# Reading a minibinder interface on a Campylobacter fetus protein

The surface this binder covers is a stretch of helices and connecting loops, where hydrophobic side chains lie among charged and polar ones. It belongs to a Campylobacter fetus protein of unknown function (DUF3310), and the sequence here may be just one domain. The 77-residue minibinder meets it with two helices and the loop between them.

Target: MNKALKYQVGGNHYQSMGMQPIELINLIDLNYNLGNVVKYIVRYPNKNGLEDLKKARHYIEFEKQYRTHKKSDPKKVSHIWEDFFNSNTSLNDFQLETLAYIKIYAVTGSESEKGLDNALECISKFLSNQSSF

Starting binder: QDEEEDEESRETIAALRELVQDGPSAGAGANIRWRRAFLRALSNFVESAESEEDAEELQRIKELYEEMMEEAEEDED

Folding the sequences together gives this model.
Amino acid sequence: MNKALKYQVGGNHYQSMGMQPIELINLIDLNYNLGNVVKYIVRYPNKNGLEDLKKARHYIEFEKQYRTHKKSDPKKVSHIWEDFFNSNTSLNDFQLETLAYIKIYAVTGSESEKGLDNALECISKFLSNQSSF
Amino acid sequence: QDEEEDEESRETIAALRELVQDGPSAGAGANIRWRRAFLRALSNFVESAESEEDAEELQRIKELYEEMMEEAEEDED
Repeated sequence: MNKALKYQVGGNHYQSMGMQPIELINLIDLNYNLGNVVKYIVRYPNKNGLEDLKKARHYIEFEKQYRTHKKSDPKKVSHIWEDFFNSNTSLNDFQLETLAYIKIYAVTGSESEKGLDNALECISKFLSNQSSF
Repeated sequence: QDEEEDEESRETIAALRELVQDGPSAGAGANIRWRRAFLRALSNFVESAESEEDAEELQRIKELYEEMMEEAEEDED
């Protein structure tokens, strides 16, 4: 039983342990590029800040160029994505929106890369707004 | 070329439909902000659809997810 299943009830004492990016990546079989995107987007507030977001953007560009990800089976992975977000309630709105686009790309294998382009736009807008300081 | 793009678009929409059918988590532990973010992403796909047929199908998927969100939120009260 995955640790994420223990966290689906908010406010419980079991919620002290969130699903880590490495667990999500392995359970839904994200490729190298998308795995790094998720990792850097999730960790940036507690690690390298905006530099991590620039790295995430770089890996999105790699995925657009090489397109190595094989689309997921929606019925198999949907629950795992939900568990991840339900156990990581401190993610901010930017992280959630960007990861929503990554999830759609990863599951659908969109031919137009619309999910990847939208994620890039989210990151670029966020970086632009932060530089106003 | 056009026929291949149409079939791939329909496969993408079908996968999105299956993705939405599992719906959002319900109950007190559900991440409401995640549901809203995902709905916003679906809305963007509707607005950027390349054909009216695709837009209509994506709109139906979005509406299904909205109904499921409303159901899940009622369980949280």

Every structure and binding effect described here is computed, and none is measured. Each variant carries one substitution in the binder and is compared with the parent, the best design up to that point.

## 1. A28G

Ala28, in the binder's loop, has no lasting contact with the target. With A28G in place, predicted binding stays level. Glycine makes no contact either, and the binder's Ser25 loses side-chain hydrogen bonds to target Glu82 and Asn86 without evident cost. The starting design remains the parent.

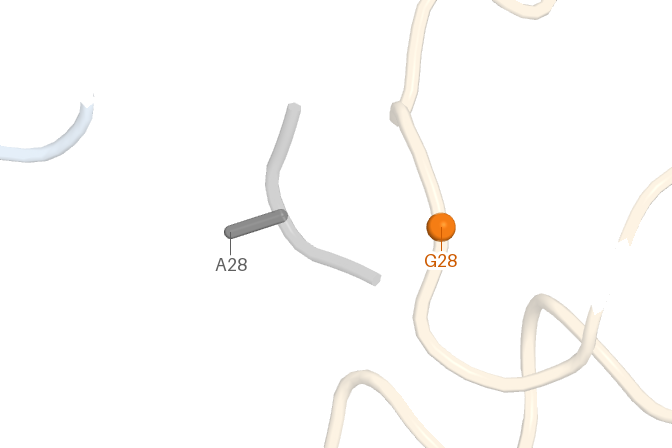
A28G, with the old binder overlaid on the new pose, the old side chain gray and the new orange; target residues, blue in these close-ups, are too distant to appear. Here and below, any dashes link polar atoms that lie close in one sampled model; the text counts only contacts that most of the models share.

## 2. E11D

Glu11, in the binder's first helix, forms a salt bridge with target Lys71. In the E11D mutant, modelled binding is preserved. Aspartate keeps the charge but is a methylene shorter, and the bridge disappears, suggesting that this pairing contributes little. The parent stands.

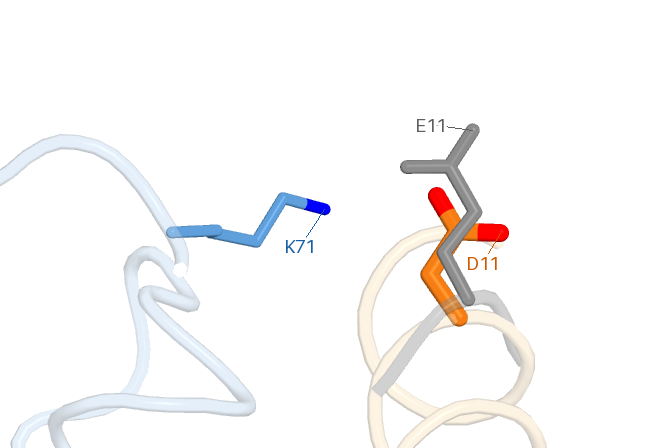
E11D beside target Lys71.

## 3. A30G

Ala30, in the binder's loop, only grazes target Asn86. A30G has a neutral influence on predicted binding and is not retained. Glycine grazes the same residue. Nearby, target Glu82 trades its hydrogen bonds with binder Ser25 for a salt bridge with binder Arg35, so its partners may be interchangeable.

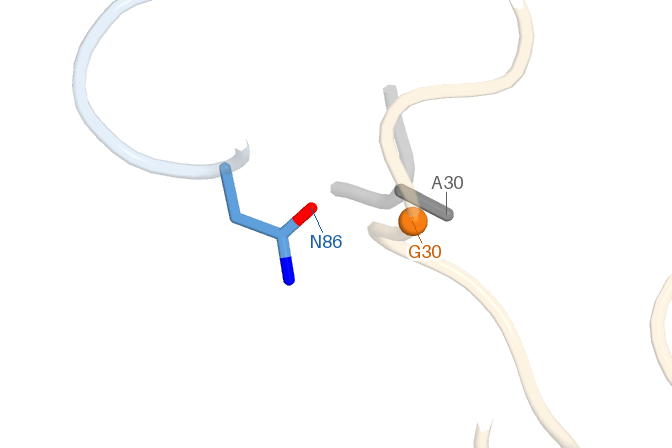
A30G beside target Asn86.

## 4. R33N

Arg33, in the binder's second helix, hydrogen-bonds to the backbone of target Leu91, pairs with Asp93 and rests against Leu96. Adding R33N is expected to make binding no different. The shorter, neutral asparagine merely brushes Asp93 and Leu96. The arginine's interactions may gain little over contact with water. The parent is unchanged.

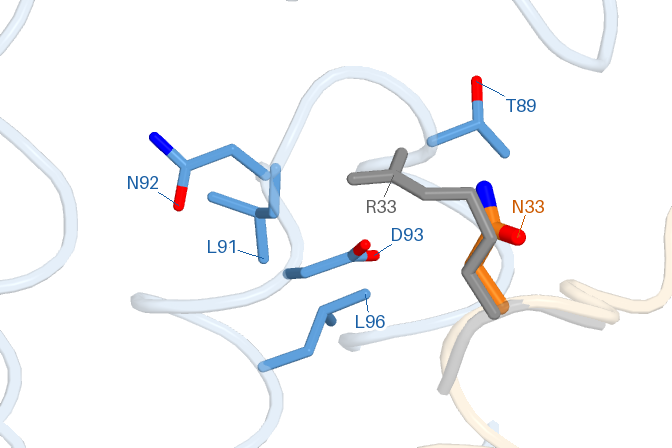
R33N near target Leu91, Asp93 and Leu96.

## 5. N31D

Binder Asn31, in the loop, lies against target Phe85 and Asn86. It hydrogen-bonds to the backbone of Phe85, and its own backbone bonds to Asn86. The N31D variant is predicted to bind about as tightly as the parent, which stays. Aspartate keeps only the backbone bond to Asn86, which may be enough for a polar residue of nearly the same shape.

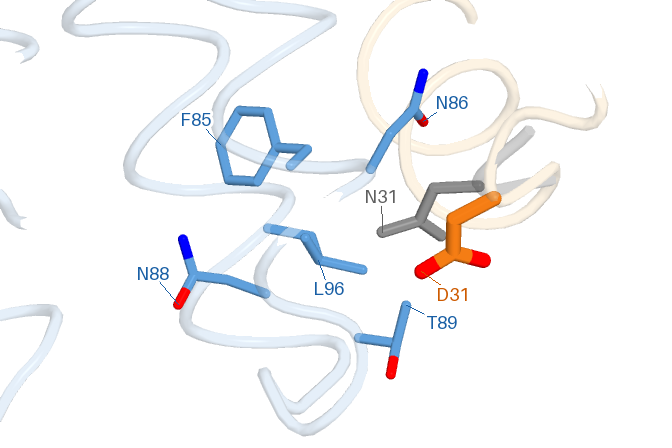
N31D near target Phe85 and Asn86.

## 6. E5T

Glu5, early in the binder's first helix, makes glancing contact with target Glu111. The E5T variant performs on par with the parent in the prediction and is set aside. Threonine has no stable contact, while binder Glu8 gains a hydrogen bond to the backbone of target Ser112. Position 5 seems too peripheral to matter much.

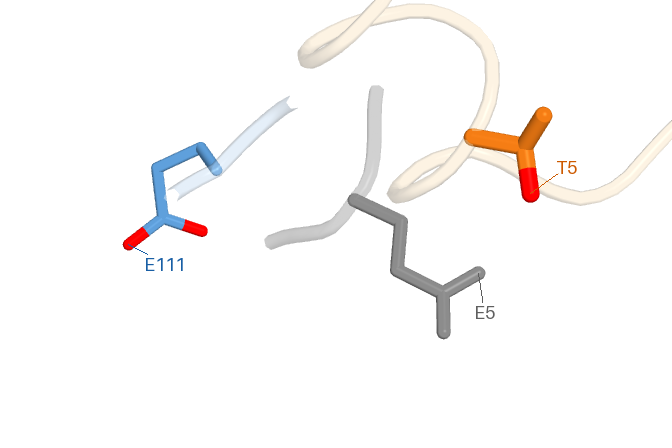
E5T beside target Glu111.

## 7. G29D

Gly29, in the binder's loop, lightly touches target Asn86. With G29D in place, computed binding holds steady. Aspartate touches Asn86 just as lightly, so the loop apparently has room for a charged side chain but gains nothing from it. Glycine stays.

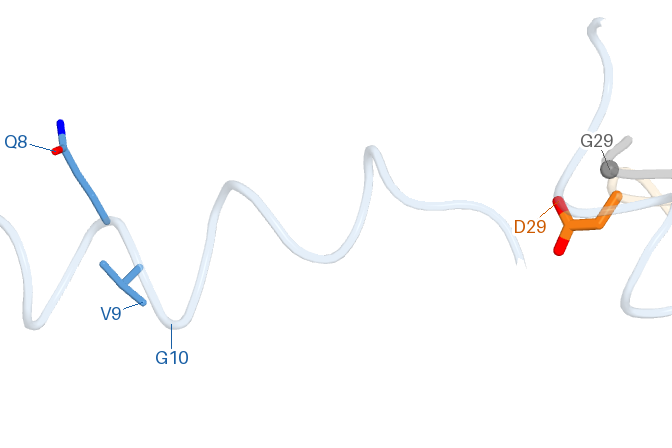
G29D with target Gln8, Val9 and Gly10.

## 8. S25Y

Binder Ser25, in the loop, hydrogen-bonds to target Glu82 through both backbone and side chain, and also to Asn86. The S25Y mutant retains the parent's predicted binding and is not adopted. The bulky tyrosine gives up these bonds and only skims the same residues. As variants 1 and 3 suggest, this polar network appears dispensable.

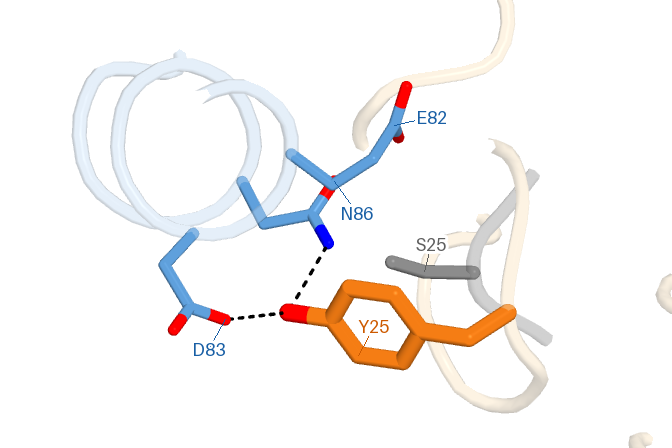
S25Y near target Glu82, Asp83 and Asn86.

## 9. F38V

Phe38, in the binder's second helix, sits against target Lys103 and Ile104. F38V disfavors binding in the prediction. Valine reaches neither residue and makes only faint contact with Ala100. The aromatic ring probably covers the nonpolar surface of Ile104 and the hydrocarbon stem of Lys103, whereas valine leaves a gap. Being hydrophobic is apparently not enough without the reach, and phenylalanine stays.

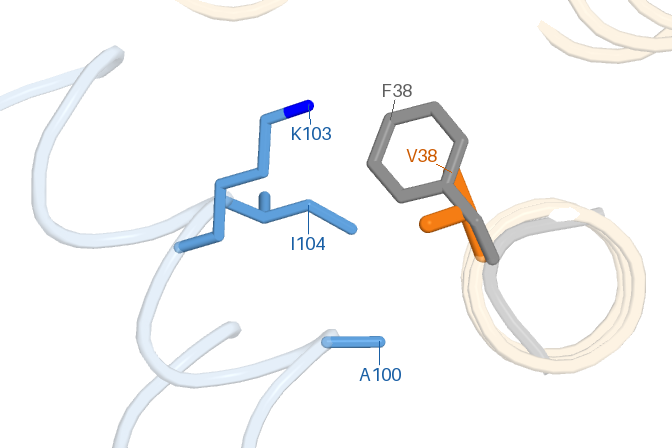
F38V facing target Ala100, Lys103 and Ile104.

## 10. E18Q

Glu18, in the binder's first helix, contacts target Pro74 and lies near the like-charged Asp73. Adding E18Q should leave predicted binding no different. Glutamine removes the charge, keeps Pro74 and also meets Lys75. The repulsion is probably weak to begin with, perhaps screened by solvent. The parent carries on.

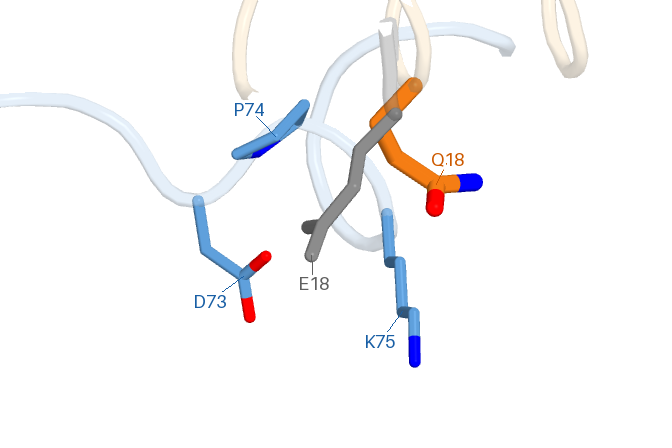
E18Q near target Asp73, Pro74 and Lys75.

## 11. S9H

Ser9, in the binder's first helix, has no persistent partner on the target. The S9H variant is modelled to bind about as tightly as the parent. Histidine just reaches target Ser112, presumably burying too little surface to help. Serine is kept.

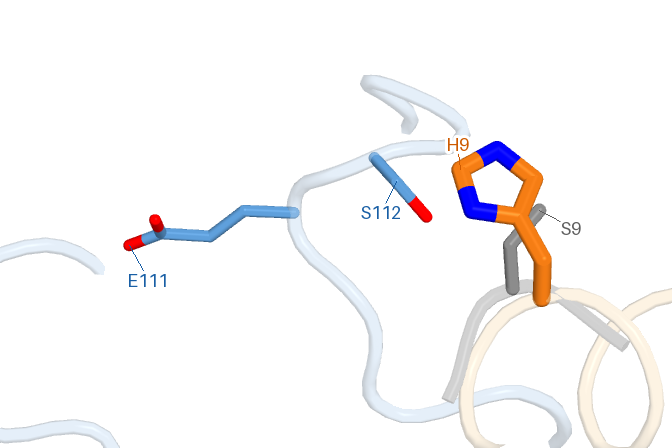
S9H near target Glu111 and Ser112.

## 12. R33W

This substitution returns to binder Arg33 and its contacts with target Leu91, Asp93 and Leu96. The computed performance of R33W matches that of the parent, which stays. Tryptophan loses the polar interactions and only brushes Leu96. Since asparagine is tolerated too, neither charge nor size seems decisive here.

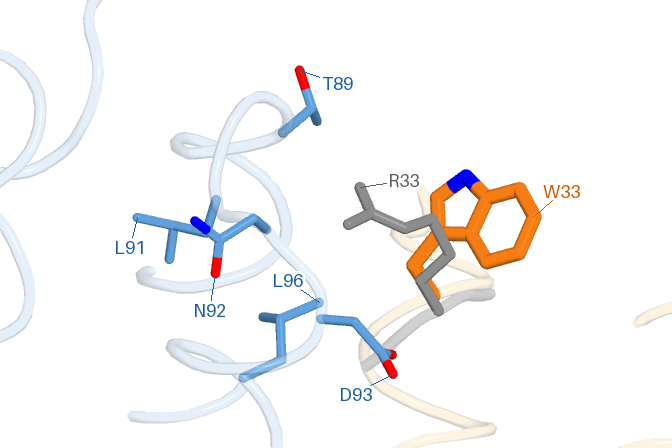
R33W near target Leu91, Asp93 and Leu96.

## 13. N31L

Binder Asn31 again starts out touching and hydrogen-bonding to target Phe85 and Asn86. With N31L in place, predicted binding falls, and the substitution is dropped. Leucine lies against target Glu82, Phe85 and Asn86 but makes no hydrogen bonds. Aspartate, which is tolerated, keeps the backbone bond to Asn86. A small polar residue may therefore hold the loop in a shape that permits this bond, while leucine disturbs it and crowds polar groups.

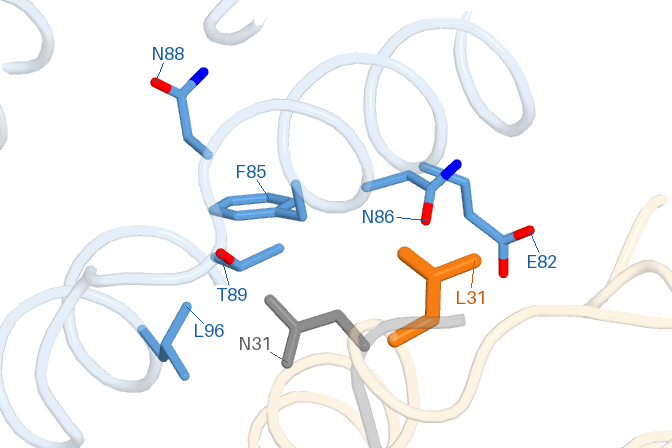
N31L near target Glu82, Phe85 and Asn86.

## 14. W34E

Trp34, in the binder's second helix, hydrogen-bonds to target Glu82 and contacts Phe85, Leu96, Ala100 and Lys103. In the W34E mutant, predicted binding is enhanced. Glutamate still touches Phe85 and Leu96, and it forms a salt bridge with Lys103. It probably suits this mixed surface by offering methylenes to the hydrophobic residues and a carboxylate to the lysine.

The first helix also adjusts, with binder Ala15 now meeting target Val107, so removing the bulky ring may let the binder settle differently. W34E becomes the parent.

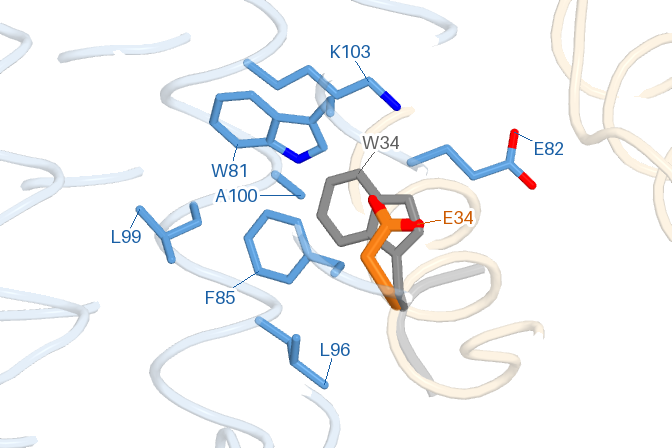
W34E among target Glu82, Phe85, Leu96, Ala100 and Lys103.

## 15. G29T

In the new parent, binder Gly29 still only skims target Asn86. G29T has a neutral effect on modelled binding and is not carried forward. Threonine makes the same marginal contact. With aspartate also tolerated, this loop position seems to need no particular side chain.

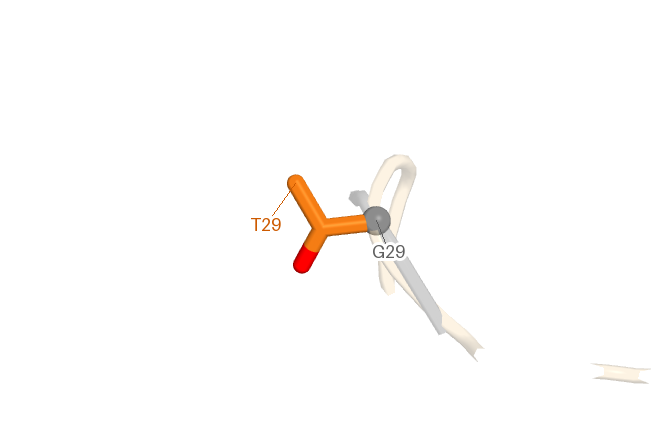
G29T, with no target residue near enough to be drawn.

## 16. L19E

Leu19, in the binder's first helix, nestles among target Val77, Ser78, Lys103 and Val107, and its backbone hydrogen-bonds to Ser78. Adding L19E is predicted to make binding much weaker. Glutamate keeps most of these contacts and even forms a salt bridge with Lys103, but it loses Val77, and binder Ala15 parts from target Val107.

The likely cost is stripping water from a carboxylate in a largely nonpolar site. Binder Glu34 also already pairs with Lys103 in the parent, so another acid may have little to gain. Leucine stays.

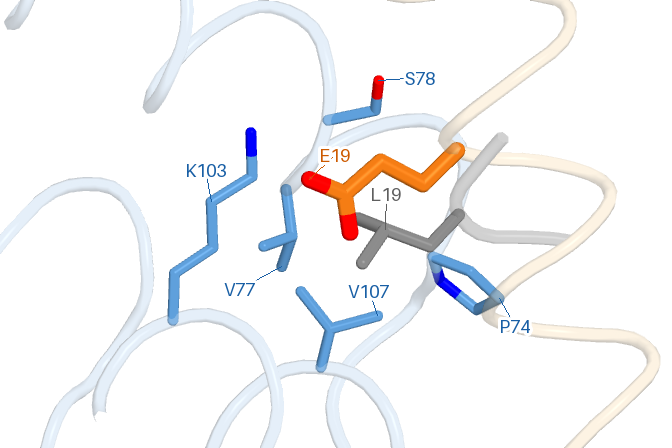
L19E among target Val77, Ser78, Lys103 and Val107.

## 17. A30S

Binder Ala30 remains in slight contact with target Asn86. The A30S variant is expected to bind about as tightly as the parent, which is retained. The serine adds a hydrogen bond to Asn86, but on a loop such a bond may simply replace one with water.

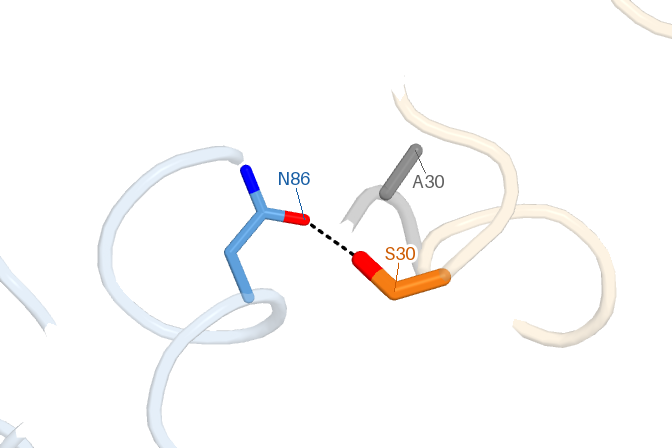
A30S beside target Asn86.

## 18. D22E

Asp22, in the binder's loop, rests against target His79 in this parent. In the prediction, D22E performs on par with the parent. The longer glutamate hydrogen-bonds to His79 and touches Lys75, and the backbone of binder Gly23 bonds to target Ser78. These extra contacts bring no evident benefit, so aspartate stays.

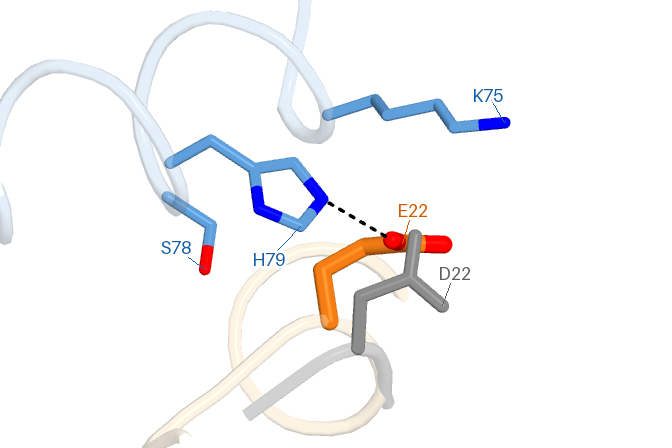
D22E near target Lys75, Ser78 and His79.

## 19. T12V

Thr12, in the binder's first helix, lies against target Thr108 and Ser112. With T12V in place, predicted binding rises. Valine keeps these contacts and adds Glu111. It has nearly threonine's shape, with a methyl replacing the hydroxyl. That hydroxyl has no hydrogen bond to the target, so a nonpolar group probably sheds water more cheaply and fits more snugly. T12V is carried forward.

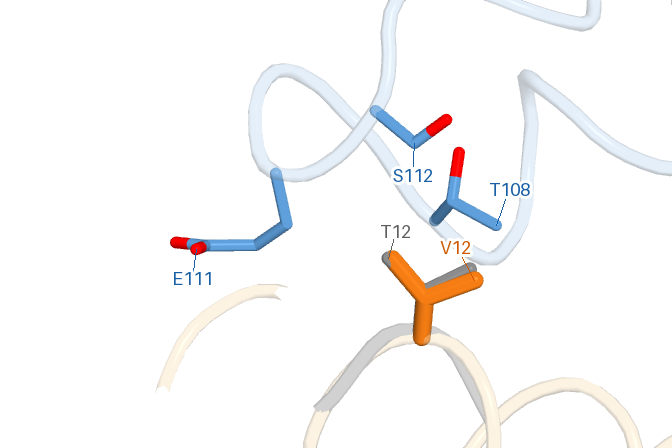
T12V against target Thr108, Glu111 and Ser112.

## What the target wants from a binder

The best design overall is T12V/W34E, predicted to bind far better than the starting binder, with a confidently modelled interface.

Final binder: QDEEEDEESREVIAALRELVQDGPSAGAGANIRERRAFLRALSNFVESAESEEDAEELQRIKELYEEMMEEAEEDED

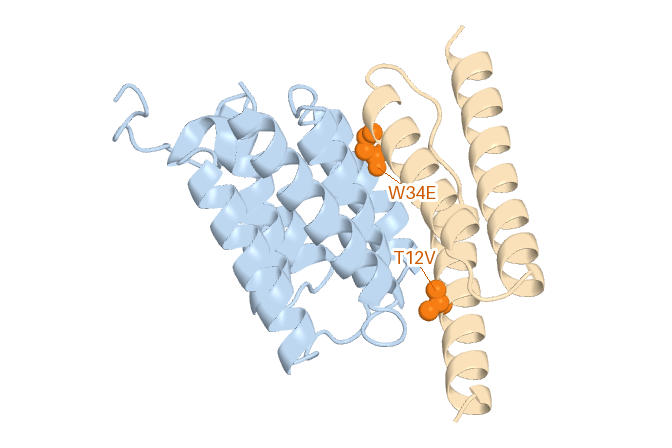
The final complex, with the target pale blue, the binder pale orange and the side chains changed by T12V/W34E as orange spheres.

The predictions favor nonpolar side chains along the target helix bearing Lys103, Ile104, Val107 and Thr108. On the binder, this means leucine at 19, a large ring such as phenylalanine at 38, and valine over threonine at 12. Binder Leu16 and Phe45 also cover target Ile104, although no variant tests them.

At binder position 34, the predictions favor glutamate, which reaches target Lys103 while still touching Phe85 and Leu96. Position 31 appears to need a small polar residue, asparagine or aspartate, that preserves the backbone bond to target Asn86. Binder positions 5, 9, 11, 18, 22, 25, 28, 29, 30 and 33 tolerate the substitutions tried, and polar contacts gained or lost there change predicted binding little.

The changes to avoid, by these predictions, are a much smaller side chain at 38, leucine at 31 and, above all, an acid at 19, even though it can pair with the same target lysine as Glu34.